# Nanobody design against *Neisseria weixii* glutathione S-transferase

Target, glutathione S-transferase from *Neisseria weixii*: MKLWYSNTSPYVRKVRAVTVHHALGTQIEARLISATAFSEQAEHNRDTPLGRIPVLQTDEGTWLYSSNVIAGYLDAQGSSHSLYPQDDKRWAVLNLHDLAAGMLDNTVDMVGEKLLHPEAEWWQSRHEQIIRRNTRTLPVLADAIKPFDTELNIGTINAVCVIDFLRFRSALTQADTMAGLTELAVWTDEMNARYACLAATQPCA

Starting nanobody, numbered sequentially along the chain: EVQLVESGGGLVQAGGSLRLSCVASGIDFSRAVLAWYRQPPGNERDWVATIAPRNTEYADSVKGRFTVSRDNAKNTLYLQMNSLEPEDTATYYCWDENNWIWGQGTLVTVSS

Structure prediction before any mutation:
């Protein structure tokens, strides 16, 4: 299998956490993306017309274009316990995953604009809206986590991904101003300590 | 640059013991998530064990016989292999889960 990745993408982190959980790392040819939003790599463009990461090629040669599809595919290839419960927890796990994914989508868009544009060009009212939405979503995220405690599943993995991304990019996300993040950060630190797949994939410069 | 160098492989009789070492450079060893893999002759690489700062996991085939440990002062990962069997014959690799880097491997041969 072939994977286009970066070391700072929270969407890539989710996929990498699934690969570590199932010990699939030997089956993946990893390709680091060096392109920025203003530059492109011809090989990456051939493999995905969307110009996004992560993107995975299966052994059959099919390209998978989203972290959501890739994570589900890799969990199905793995031999460890599934990160996608099929019992009465199923919809609570998927809903937790999607709540975290929605926060990530808005946050990544804001961070991307701030990194690539001078402050005078920022859509500041949209950024303030995103920060307010993230702030009011944190207690909802905390409540969605509670039934799982420190259980490892695709929902709790993605919750760790968003909380760590908020902290990793704190100057741009204004995470220091978000009430309720401190308790979620304590939970996230415990998750990162407890599970090798989360410890190995923490964002770094 | 990140480098992993394995050593301590060799020929050992069944029931014997061997200790492998993996010296790491270019990483924050105290925070590293490191693993041992093995490749039996003519086969794919199989996971053996993983060590994280607060967690250690083993493949079922080696539980109770193998022990992974680390020495942060020496940037060294160890694999203590006891009660060796002929099916433990493989090239043993150190793997860095953080950086996706392999060592060159060290050969272990277990004779009957």
């Amino acid at each position: 299998m072939k994977l286009w990745y970066s070391n700072t993408s929270p969407y890539v982190r989710k996929v990498r956490a699934v690969t570590v959980h199932h010990a699939l790392g030997t089956q993946i040819e990893a390709r680091l993306i060096s392109a920025t939003a203003f530059s492109e790599q011809a090989e990456h463009n051939r493999d995905t017309p969307l110009g996004r990461i992560p993107v995975l090629q299966t052994d059959e040669g099919t390209w998978l274009y989203s972290s959501n599809v890739i994570a589900g595919y890799l969990d199905a290839q793995g031999s460890s316990h599934s990160l996608y419960p099929q019992d009465d927890k199923r919809w609570a796990v998927l809903n937790l995953h999607d709540l975290a994914a929605g926060m990530l989508d808005n946050t990544v868009d804001m961070v991307g604009e701030k990194l690539l544009h001078p402050e005078a060009e920022w859509w500041q009212s949209r950024h303030e809206q995103i920060i307010r939405r993230n702030t009011r979503t944190l207690p909802v995220l905390a409540d969605a986590i509670k039934p799982f405690d420190t259980e490892l599943n695709i929902g709790t993995i993605n919750a760790v991904c968003v909380i760590d991304f908020l902290r990793f990019r704190s100057a741009l996300t204004q995470a220091d101003t978000m009430a309720g993040l401190t308790e979620l950060a304590v939970w996230t630190d415990e998750m990162n300590a407890r599970y090798a797949c989360l410890a190995a994939t923490q964002p770094c410069a | 640059e990140v480098q992993l160098v394995e050593s301590g492989g060799g020929l050992v009789q069944a029931g014997g013991s061997l200790r492998l070492s993996c010296v790491a450079s270019g990483i924050d060893f105290s925070r590293a998530v490191l693993a041992w893999y093995r490749q039996p002759p003519g086969n794919e690489r199989d996971w053996v064990a993983t060590i994280a700062p607060r967690n250690t996991e083993y493949a079922d085939s080696v539980k109770g016989r193998f022990t992974v440990s680390r020495d942060n002062a020496k940037n060294t990962l160890y694999l203590q292999m006891n009660s060796l069997e002929p099916e433990d014959t493989a090239t043993y690799y150190c793997w860095d889960e953080n950086n996706w880097i392999w060592g060159q491997g060290t050969l272990v041969t277990v004779s009957s």

All structures and outcomes here are computed predictions, and real binding may differ.

## The binder's CDR2 and CDR3 loops

The first variant, R54W/N55E, changed two CDR2 residues of the starting design, which had no reliable placement on the target and so no assignable contacts. Under these mutations, interaction was predicted to be disfavoured. The variant also lacked a defined pose, leaving no contacts to explain the loss, and the start remained the incumbent.

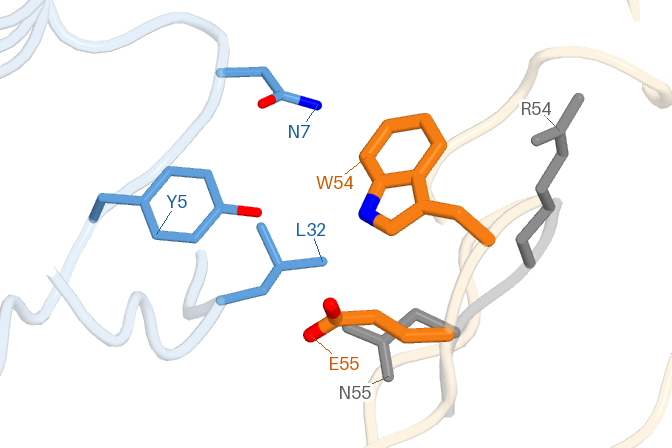
R54W/N55E near target Y5, N7 and L32, with the old binder overlaid on the new pose; old side chains are gray, new ones orange and target residues blue. Throughout, dashed lines are the polar contacts of just the one model drawn; the text follows the consensus of the predictions, so the two can differ.

T50D/N98L put an acid in CDR2 and a hydrophobic side chain in CDR3, again at positions without established partners. Introduced into the incumbent, it produced a loss in predicted binding. The placement stayed uncertain, and so did the cause.

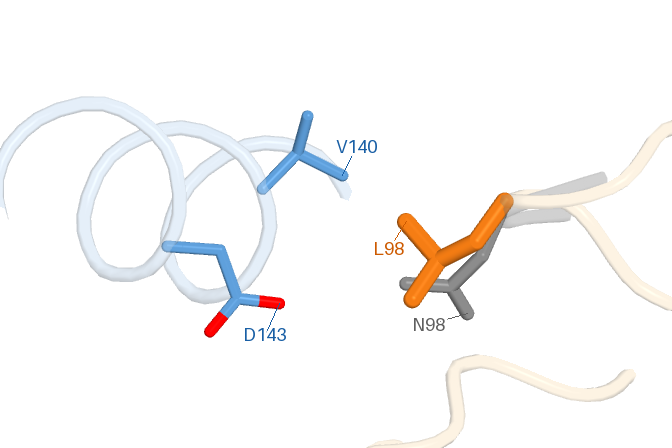
N98L near target V140 and D143, with the old binder overlaid on the new pose.

N55D/E57K added an acid at one CDR2 position and reversed the charge at another, neither with known contacts. It made the nanobody a better predicted binder and became the incumbent. A defined pose emerged, in which binder D55 lay against target A196 and hydrogen-bonded to its backbone, while K57 grazed target H21. A short carboxylate is well suited to accepting a bond from an exposed amide at the start of a helix, which may have anchored the loop, although either mutation could have supplied the gain.

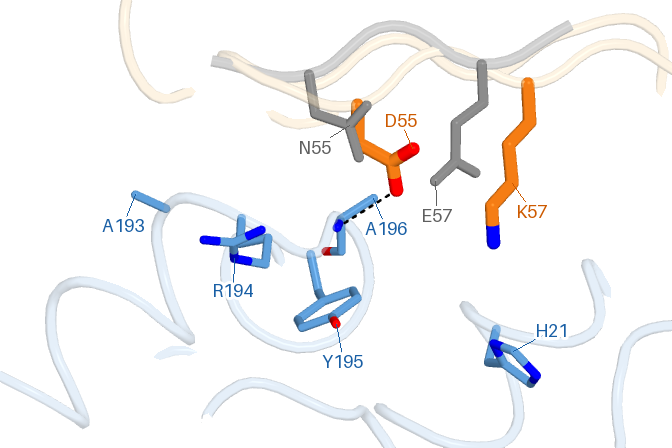
N55D/E57K with target H21, A193, R194, Y195 and A196.

## Position 54 and the target helix around E190

In the new incumbent, R54 formed a salt bridge with target E190 and rested on A193, close to the like charge of target R194. Binder N98 touched target A200 and bonded through its own backbone to target R16. In the presence of R54I/N98M, predicted binding appeared greatly diminished. The pose was no longer dependable. Isoleucine cannot form the salt bridge, which may have mattered more than any relief of repulsion, but the methionine's share was not separated.

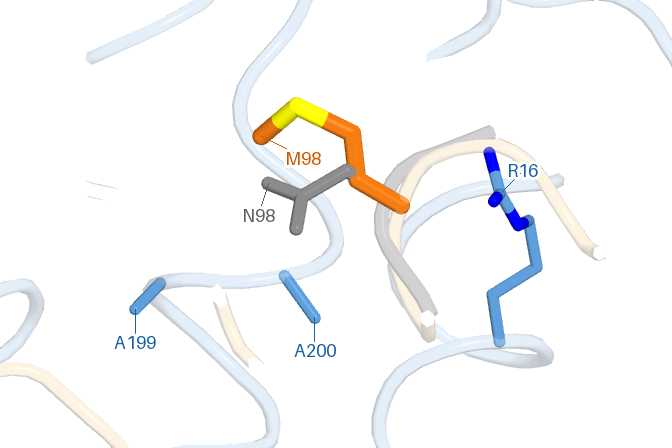
N98M with target R16, A199 and A200.

R54M/D55S neutralised both the arginine paired with target E190 and the aspartate bonded to target A196. With these mutations, the modelled complex seemed more loosely bound. No clear docking position survived. Methionine keeps much of arginine's reach and serine can still hydrogen-bond, so the loss suggested that one or both charges were useful.

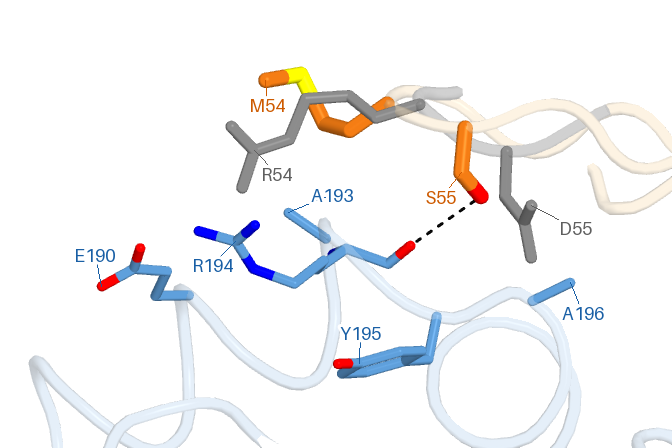
R54M/D55S with target E190, A193, R194, Y195 and A196.

## CDR1 and CDR3 at the target's alanine patch and V20

Binder V33, in CDR1, sat on a patch formed by target A196, A199 and A200. Binder E97, in CDR3, leaned on target V20 and made a main-chain hydrogen bond to target R16. After V33I/E97K, the complex was expected to form far less readily. The variant could not be placed reliably. An extra methyl group may have crowded the alanines, or the charge reversal may have been unwelcome near the target's arginine.

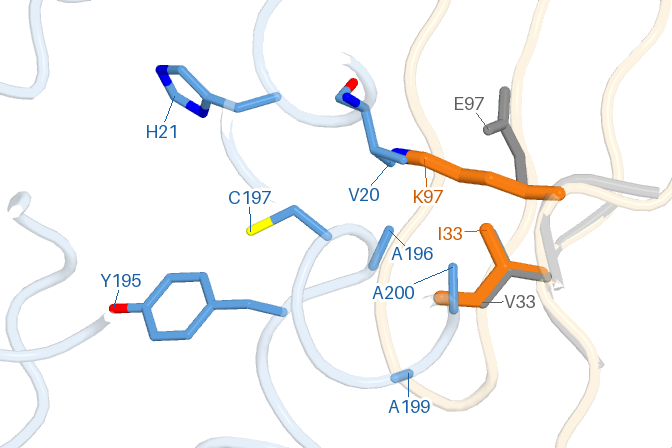
V33I/E97K overlaid on the earlier pose, with target V20, H21, A196, A199 and A200.

V33N/N98G made the residue on the alanine patch polar and removed the side chain touching target A200. Interaction was predicted to be strongly disfavoured. With no settled pose, the reasons could only be inferred: alanine methyl groups offer an amide no hydrogen-bond partner, and glycine may have loosened the backbone that bonded to target R16.

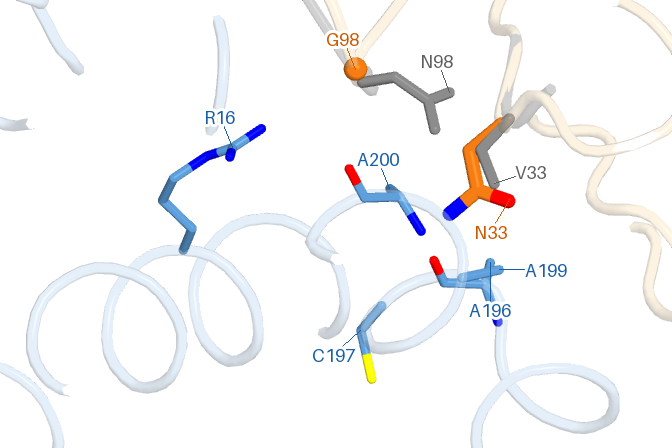
V33N/N98G overlaid on the earlier pose, with target R16, A196, A199 and A200.

R54N/E97F replaced the partner of target E190 with a short amide and the glutamate on target V20 with an aromatic ring. The pair produced a large loss in computed binding. The binder's position became uncertain. Phenylalanine could in principle suit a valine neighbour, but any such benefit was apparently outweighed by its bulk or by the loss of the charged side chains.

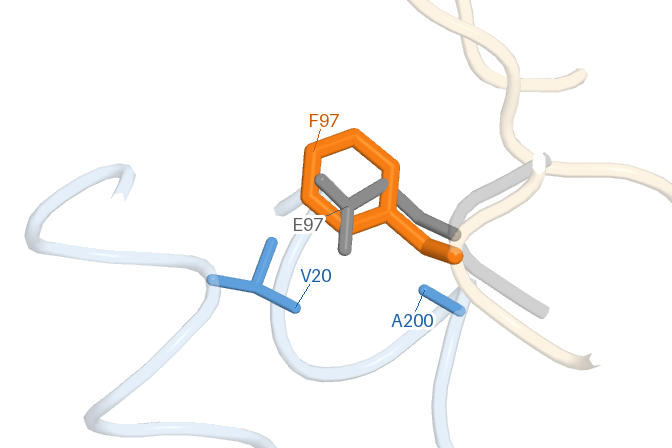
E97F with target V20 and A200.

V33W/K57H greatly enlarged the residue on the alanine patch and exchanged the lysine that brushed target H21. Relative to the incumbent, it gave a much poorer predicted binder. No trustworthy pose remained. Alanines let a partner approach closely, so an indole probably had too little room, though the histidine may also have contributed.

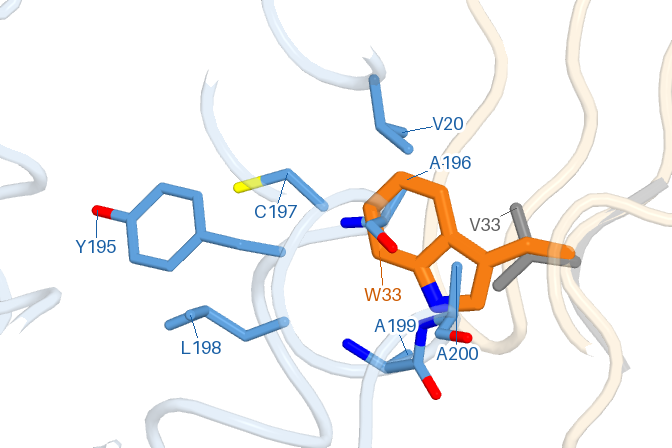
V33W overlaid on the earlier pose, with target V20 and Y195 through A200.

V33F/N98S placed a phenyl ring at the alanine patch and shortened the residue beside target A200. In its presence, modelled binding appeared sharply diminished. The interface was again unresolved. Crowding at binder position 33 was plausible, as with tryptophan, but could not be distinguished from an effect of the serine.

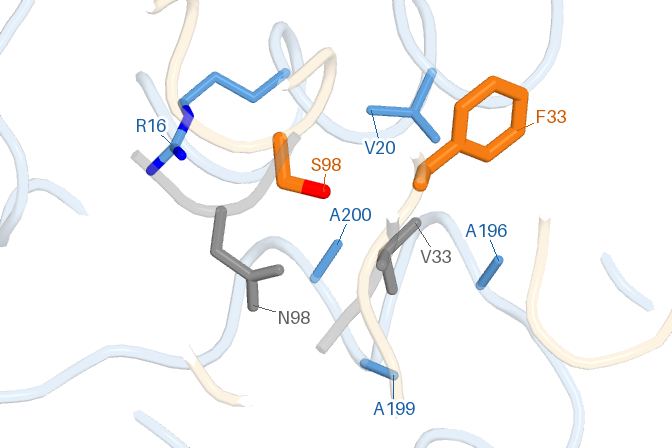
V33F/N98S with target R16, V20, A196, A199 and A200.

E97M/N98P altered both residues whose backbones bonded to target R16, and which also touched target V20 and A200, respectively. The predicted complex seemed more loosely bound. It had no well-defined arrangement. Proline lacks an amide hydrogen and restricts the main chain, so it may have disturbed this bonding segment, alongside any cost of losing the glutamate.

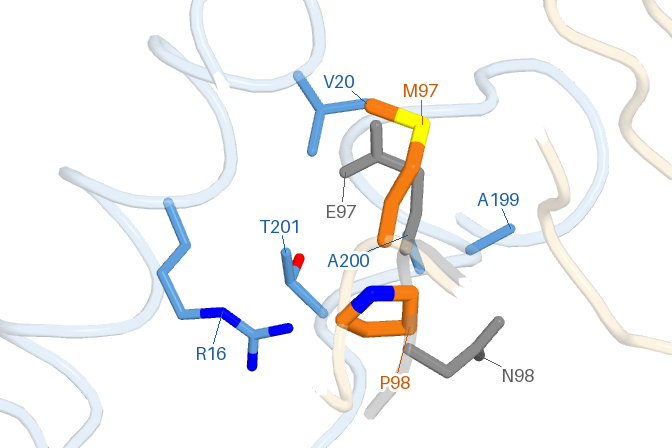
E97M/N98P overlaid on the earlier pose, with target R16, V20, A199, A200 and T201.

V33T/T50A swapped a methyl for a hydroxyl over the alanine patch and trimmed a CDR2 threonine that only just reached target A196. The complex was expected to form much less readily. Even these small changes left the binder without a firm placement. Threonine nearly matches valine in shape, so polarity may have been the problem, unless T50 had been supporting the binder's own structure.

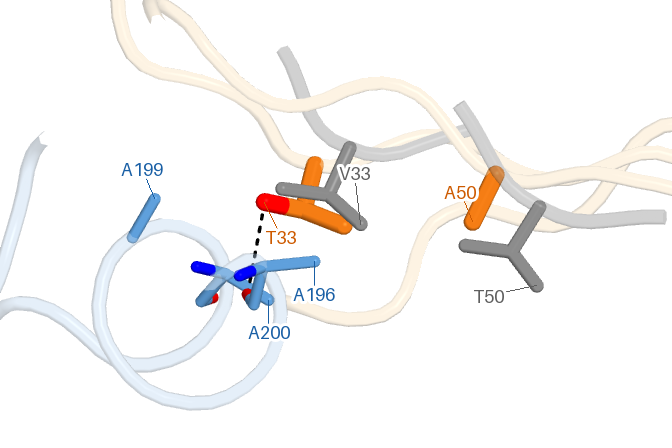
V33T/T50A with target A196, A199 and A200.

E97L/N98Y put more hydrophobic side chains at the CDR3 positions touching target V20 and A200. Under this variant, computed interaction was heavily disfavoured. No new contacts could be assigned with confidence. A nonpolar neighbour was evidently not enough to justify these substitutions, perhaps because their shapes displaced the backbone from target R16.

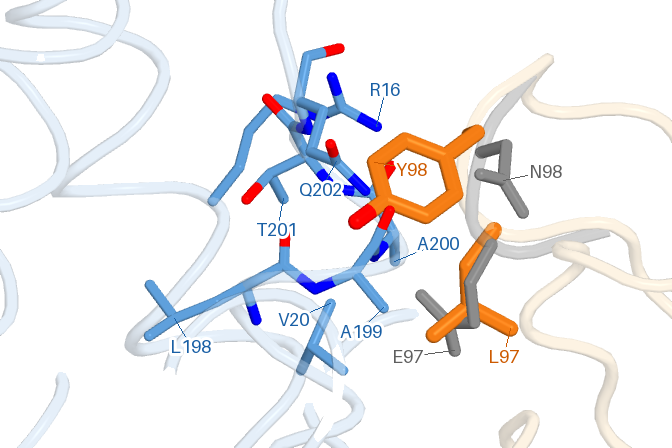
E97L/N98Y overlaid on the earlier pose, with target R16, V20 and L198 through Q202.

K57N/E97D removed the positive charge near target H21 and shortened the acid on target V20 by one methylene. In the incumbent, it produced a large loss in predicted binding. The pose became indeterminate. Keeping a negative charge at binder position 97 was thus insufficient in this pair, suggesting that glutamate's length, the lysine or both mattered.

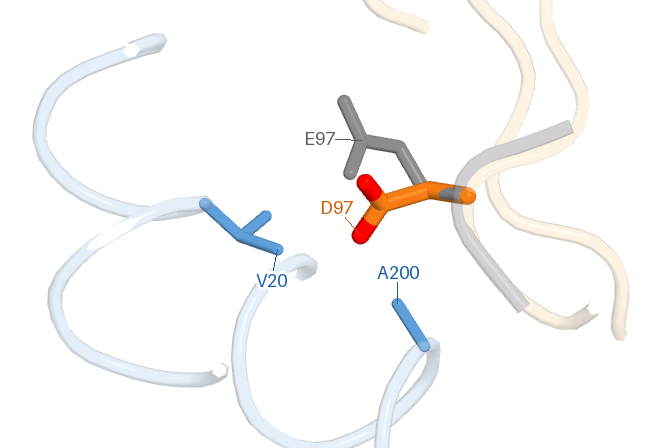
E97D overlaid on the earlier pose, with target V20 and A200.

## Binder positions 52, 53 and 98 near the target's C-terminus

P53R/N98K replaced a CDR2 proline with no persistent target contact and the asparagine that met target R16 and A200. It made the nanobody a better predicted binder and was carried forward with N55D/E57K. K98 retained the backbone bond to target R16 and now lay against target C204, while binder D55 gained packing against target Y195. R53 had no consistent partner. The lysine's reach may have helped, or removing the proline may have let CDR2 settle closer.

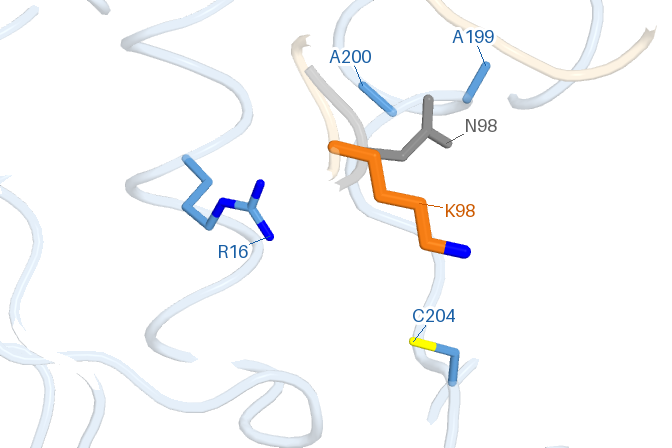
N98K with target R16, A199, A200 and C204.

A52G/K98T removed a CDR2 methyl group resting on target A196 and shortened the residue reaching target C204. In its presence, predicted binding appeared enhanced, and it became the incumbent. T98 gave up the cysteine contact, kept the main-chain bond to target R16 and added a hydrogen bond to the backbone of target A200. G52 only skimmed target A196, while binder K57 now bonded to the backbone of target H21. The new polar contacts plausibly outweighed the lost packing, though neither mutation was tested alone.

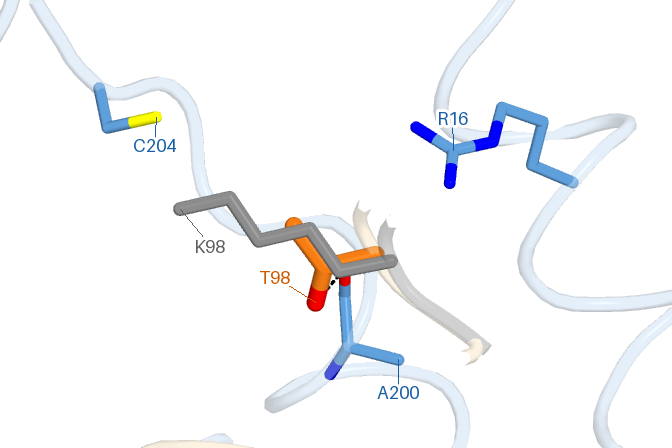
K98T with target R16, A200 and C204.

## The whole interface

The best design carried A52G/P53R/N55D/E57K/N98T. It had a confidently modelled interface and was predicted to bind far better than the start.

Its sequence: EVQLVESGGGLVQAGGSLRLSCVASGIDFSRAVLAWYRQPPGNERDWVATIGRRDTKYADSVKGRFTVSRDNAKNTLYLQMNSLEPEDTATYYCWDETNWIWGQGTLVTVSS

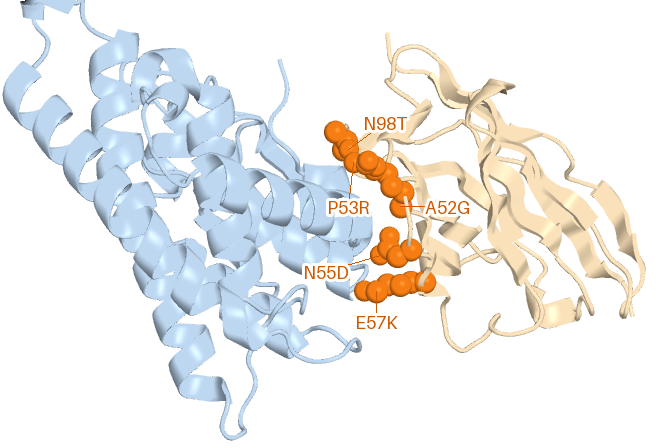
The whole final complex, with the target pale blue, the binder pale orange and side chains that differ from the start as orange spheres.

The predictions favoured a binder spanning the target's R16 to T26 region and its E190 to A200 stretch. On the target's alanine patch, they favoured a compact, nonpolar valine at binder position 33. Every variant with a larger or more polar residue there fared much worse.

In CDR2, the preferred set was R54 for the salt bridge to target E190, D55 for target Y195 and the A196 backbone, and K57 for the backbone of target H21. These were accompanied by G52 and by R53, which rested on target A199 in the final model.

In CDR3, the predictions favoured E97 against target V20 and a threonine at position 98 bonding to target A200, with both backbones engaging target R16. Lysine was also accommodated at 98, whereas the serine-containing variant lost, so a small polar residue was no guarantee. Unmutated aromatics completed the surface: binder W100 met target Y5, R16 and A30, framework W47 met target A23, and framework Y37 and W102 met target T26.

The modelled results argued against replacing binder V33, R54 or E97, even with similar residues, and against adding hydrophobic bulk to CDR3 simply because the facing surface was nonpolar. Because all mutations came in pairs, these preferences reflect recurring patterns and not isolated effects.